# Shaping a Nanobody Against a PAS Domain-Containing Protein

Our starting design is a 113-residue nanobody that cannot be placed reliably on its target, a PAS domain-containing protein from Rhodospirillales.

Target sequence: MVESSSDNQKNKASPRYITSRALLANCHPKIAEIFHYWNRKRGDRRMPSRSEIAPEDFVSHLPGILLVDVEGLDRNGVGIFRYRVVGTEEVALRGYDPTGRDVREGFFGPSLEDVIECYDYVRREGIFIYDPLEYETPDGRWRDESTIFLPLSEDGDTVSQIMVYSIKRDSKFTF

Starting nanobody: QVQLQESGGGLVQAGGSLRLSCAASGNTLSKYANGWYRQAPGKEREFVAAINPVGATIYADSVKGRFTISRDNAKNTVYLQMNSLKPEDTAVYYCASGFGYYWGQGTQVTVSS

Nothing here is measured in a lab: every structure and outcome is a computer prediction. Numbering runs sequentially along each chain, without an antibody scheme. Each round makes one swap in the baseline, the best design so far.

## Round 1: A33Y

Ala33, in the binder's CDR1, has no known partners yet. What A33Y is predicted to do to binding is weaken it. The pose remains uncertain, so contacts cannot say why, and alanine stays.

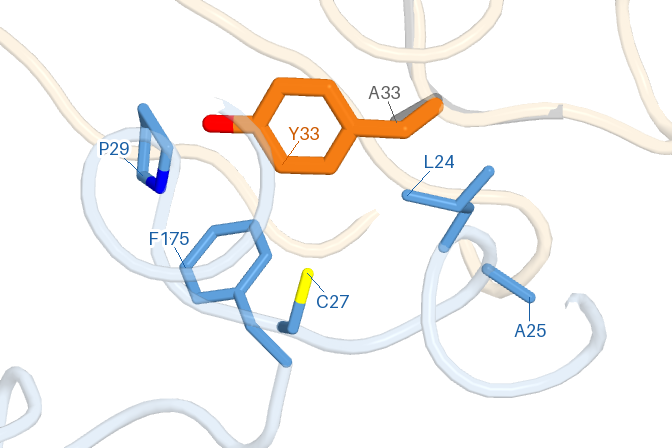
A33Y near target Leu24, Cys27, Pro29 and Phe175, with the old binder laid onto the new pose (old side chain gray, new one orange, target blue). Throughout, dashed lines are the polar contacts of just the one model drawn; a bond that most other predictions lack is treated as absent in the text.

## Round 2: G98A

Gly98, in the binder's CDR3, likewise has no assignable contacts. Grafting G98A onto the baseline loosens its predicted grip. Again there is no trustworthy pose to explain the result, and we keep glycine.

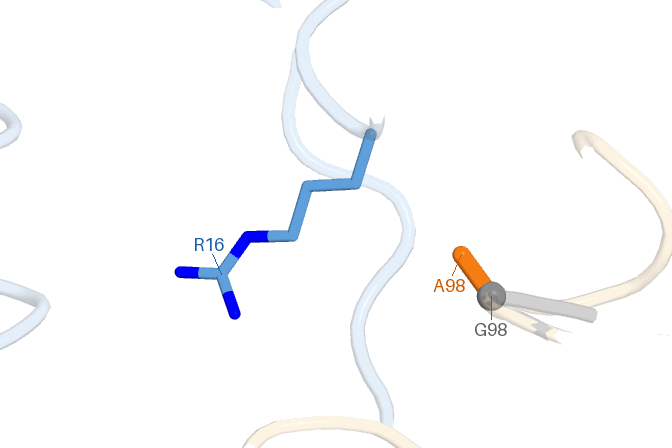
G98A near target Arg16, with the old binder laid onto the new pose.

## Round 3: G100I

Binder Gly100 is another CDR3 glycine without known partners. Once G100I is made, the binder is expected to grip more tightly, and this becomes the baseline. A pose now emerges, with Ile100 just grazing target Arg143. So light a touch hardly explains the gain; the branched side chain may also restrict a flexible loop.

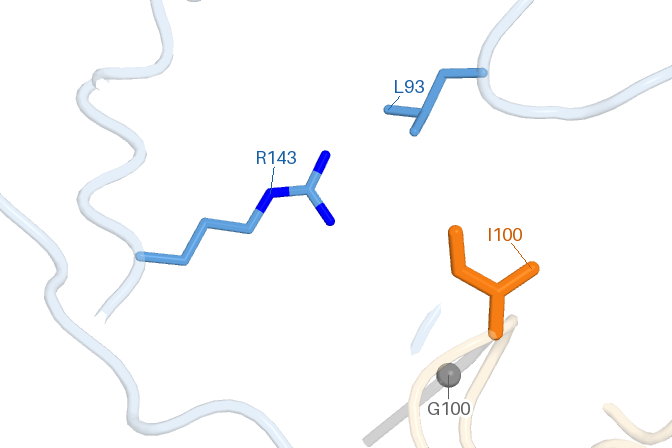
G100I with target Leu93 and Arg143.

## Round 4: A33V

In the new baseline, binder Ala33 rests against target Phe108. Swap in A33V and predicted binding ends up about the same. Valine keeps that contact and binder Phe99 also reaches Phe108, but binder Phe47 leaves target Gly95 and Tyr96, and binder Pro53 leaves target Leu112. Gains and losses may cancel. Alanine stays.

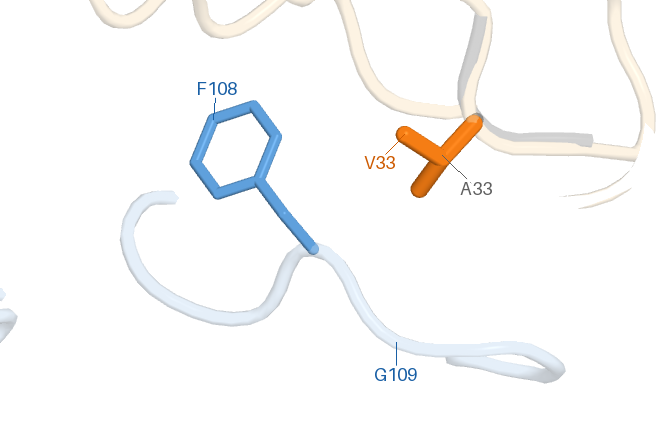
A33V beside target Phe108 and Gly109, with the old binder laid onto the new pose.

## Round 5: N52L

Asn52, in the binder's CDR2, hydrogen-bonds to the backbone of target Arg104 and Phe107 and leans on Phe108. For predicted binding, N52L is highly detrimental, and we discard it. The pose becomes unreliable. Leucine is similar in size to asparagine, but its side chain cannot hydrogen-bond, which probably removes an anchor.

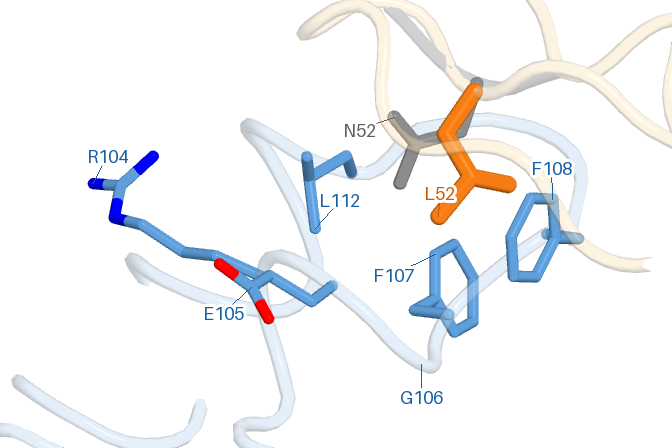
N52L among target Arg104, Phe107 and Phe108, with the variant laid onto the earlier pose.

## Round 6: A50P

Binder Ala50, in CDR2, also contacts target Phe108. What A50P does to computed binding is leave it roughly as is. Proline preserves the contact, suggesting that another compact nonpolar residue fits, although binder Phe99 loses target Pro110 and binder Tyr101 loses target Pro138. The baseline stands.

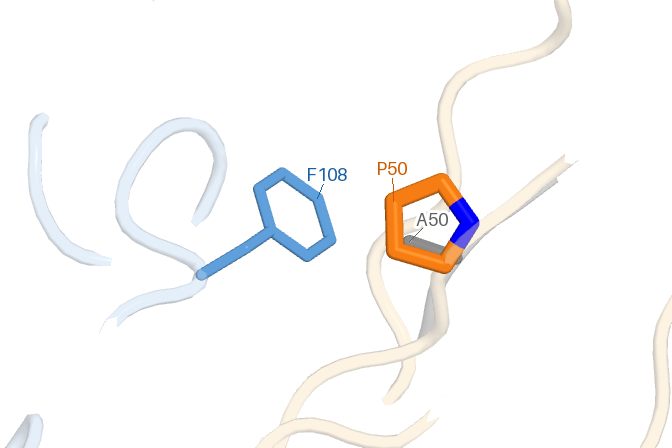
A50P beside target Phe108.

## Round 7: P53Y

Binder Pro53, in CDR2, lies against Leu112 in a target helix. Grafting P53Y onto the baseline loosens its modelled grip, so proline remains. The variant has no dependable pose. Tyrosine may be too large here, or the loop may need proline's rigidity.

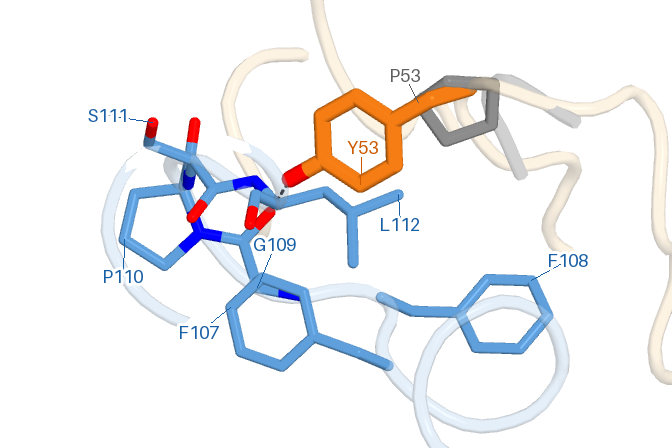
P53Y with the target stretch from Phe107 to Leu112.

## Round 8: A56L

Binder Ala56, in CDR2, sits against Glu105 in a target helix. Once A56L is made, the binder is predicted to grip far more loosely, and the swap is dropped. Its placement becomes uncertain. A plausible reading is that a methyl group fits here, while a larger side chain pushes the loop away.

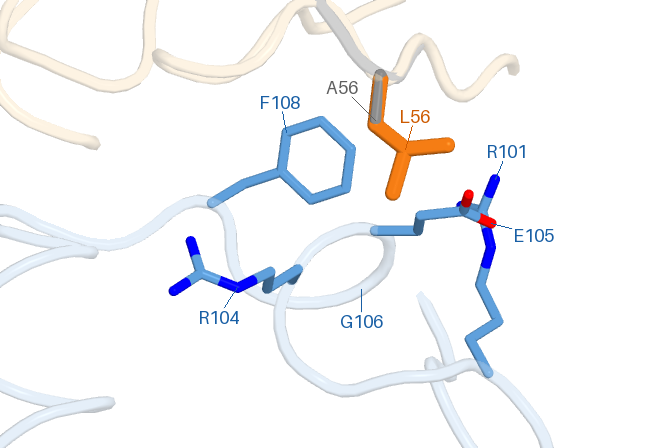
A56L near target Arg101, Arg104 and Glu105, with the variant laid onto the earlier pose.

## Round 9: A56W

The same binder alanine, next to target Glu105, now becomes tryptophan. Swap in A56W and we end up with a much weaker predicted binder, again without a clear pose. Aliphatic and aromatic bulk both fare badly, which points to limited room. Ala56 stays.

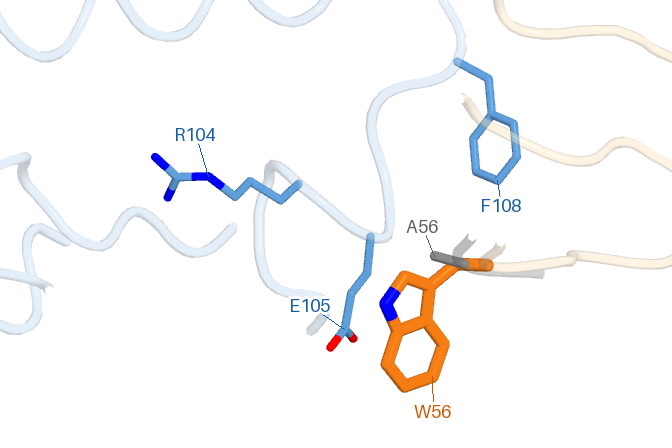
A56W with target Arg104, Glu105 and Phe108.

## Round 10: N52S

We return to binder Asn52 and its hydrogen bonds to the backbone of target Arg104 and Phe107. For computed binding, N52S is strongly detrimental, and asparagine is retained. No reliable pose survives. Serine can hydrogen-bond, but its short hydroxyl side chain probably cannot bridge both partners. Together with leucine, it suggests that the site needs the amide's reach as well as its polarity.

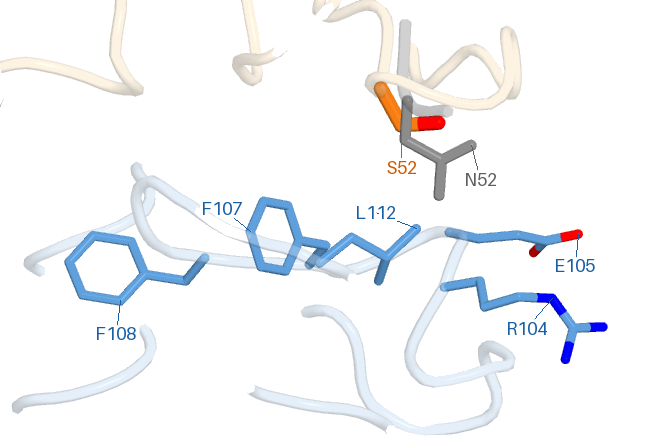
N52S with target Arg104, Phe107 and Phe108.

## Round 11: G98R

Binder Gly98 now brushes target Pro110. What G98R is predicted to do to binding is strengthen it, and we carry it forward alongside G100I. Arginine hydrogen-bonds to the backbone of target Glu3, while binder Tyr101 loses its hydrogen bond to target Tyr135 and its contact with Pro138. Reaching the target's N-terminal segment may outweigh those losses. Alanine offers no such reach, though it was tried on a different baseline.

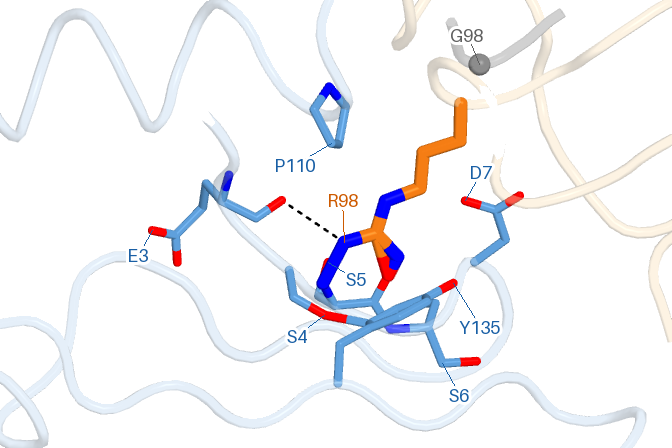
G98R with target Glu3 through Asp7, Pro110 and Tyr135.

## Round 12: N27G

Asn27, in the binder's CDR1, makes no lasting contact with the target. Grafting N27G onto the baseline leaves its predicted grip essentially unchanged. Glycine finds no steady partner either, as expected for a position outside the interface. We keep asparagine.

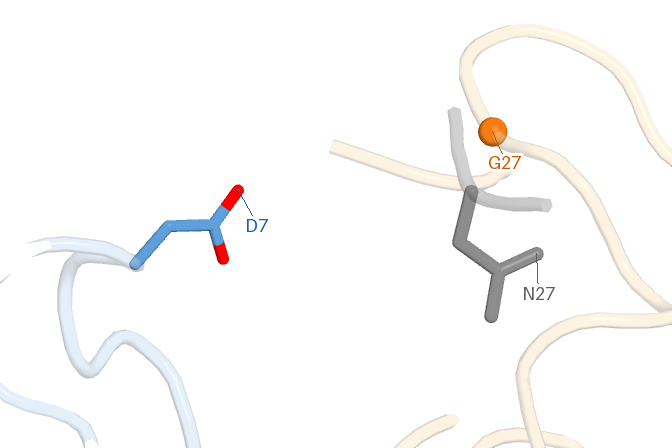
N27G with target Asp7.

## Round 13: F99V

Binder Phe99, in CDR3, lies across target Gly109 and Pro110. Once F99V is made, the binder is expected to hold on much more loosely, so phenylalanine stays. The pose is no longer dependable. Glycine and proline offer a shallow surface well suited to a flat ring, and valine is probably too short to cover it.

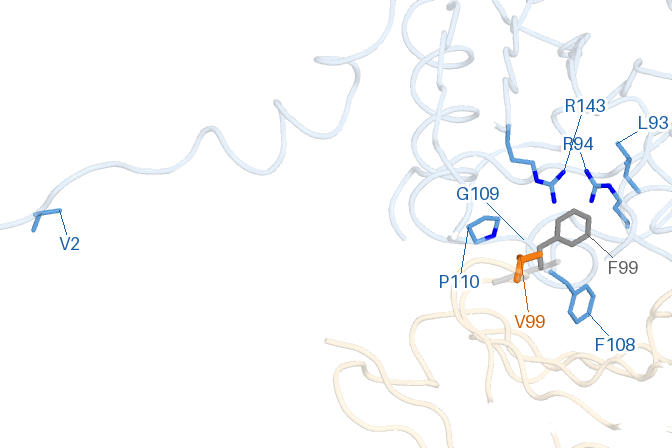
F99V with target Val2, Phe108, Gly109 and Pro110.

## Round 14: Y102T

Binder Tyr102, at the end of CDR3, contacts Pro138 in a target loop. Swap in Y102T and modelled binding ends up far weaker, so the baseline holds. The variant cannot be placed with confidence. Threonine retains a hydroxyl but lacks the ring, suggesting that a broad face against the proline is what matters.

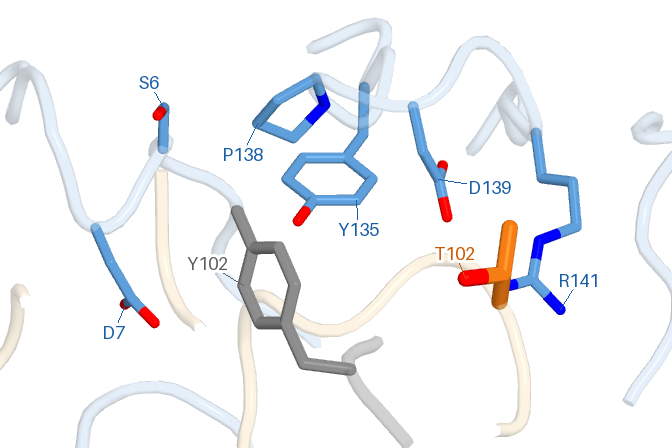
Y102T near target Tyr135, Pro138 and Arg141, with the variant laid onto the earlier pose.

## Round 15: V54I

Binder Val54, in CDR2, only skims target Arg104 and Leu112. For predicted binding, V54I is highly beneficial, and it joins the baseline. Ile54 settles against Arg104. Arginine's stem is hydrocarbon, and one extra carbon probably closes the gap to it while preserving valine's branched shape.

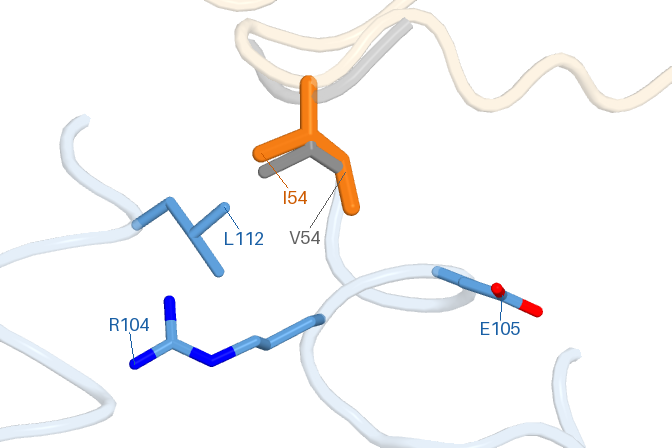
V54I with target Arg104, Glu105 and Leu112.

## What this target wants

The best design overall is V54I+G98R+G100I: QVQLQESGGGLVQAGGSLRLSCAASGNTLSKYANGWYRQAPGKEREFVAAINPIGATIYADSVKGRFTISRDNAKNTVYLQMNSLKPEDTAVYYCASRFIYYWGQGTQVTVSS

Its predicted binding is far better than the starting design's, although its modelled interface is only moderately certain.

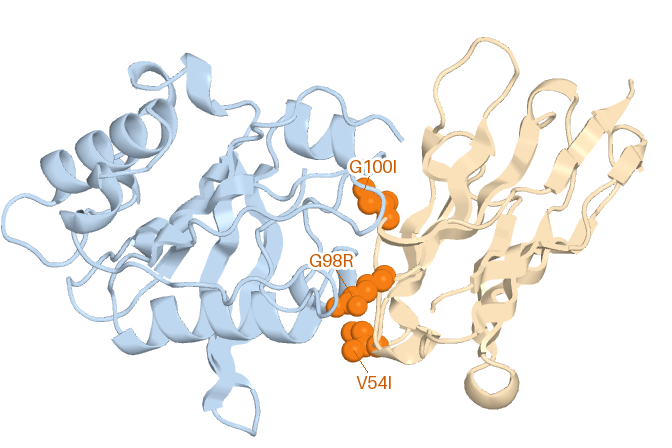
The whole final complex, with the target pale blue, the binder pale orange and the changed side chains as orange spheres.

The predictions favor a close fit around target Phe108, which binder Ala33, Ala50, Asn52 and Ile58 all touch. Keep Asn52 for its hydrogen bonds to the target backbone, Pro53 against target Leu112, isoleucine at 54 against target Arg104, and little Ala56 against target Glu105. Binder positions 33 and 50 tolerate valine and proline, respectively, without gain.

In CDR3, they favor large hydrophobic side chains. Binder Phe99 covers target Val2, Gly109 and Pro110, and Ile100 ends up against target Trp142, Phe173 and Phe175. Binder Tyr101 meets target Pro110, Tyr135, Thr137 and Pro138, with binder Tyr102 also on Pro138. Arginine is favored at 98, though its hydrogen bond to target Glu3 is not among the final contacts, leaving its role uncertain.

The binder's framework contributes too, with Phe47 on target Gly95 and Tyr96, and Tyr37 and Arg45 on target Phe175, although Arg45 lies near the like-charged target Arg141. None of these binder positions was varied.

The predictions argue against bulk at binder position 56, tyrosine at 33 or 53, replacing Asn52, and trading the rings at 99 and 102 for small side chains.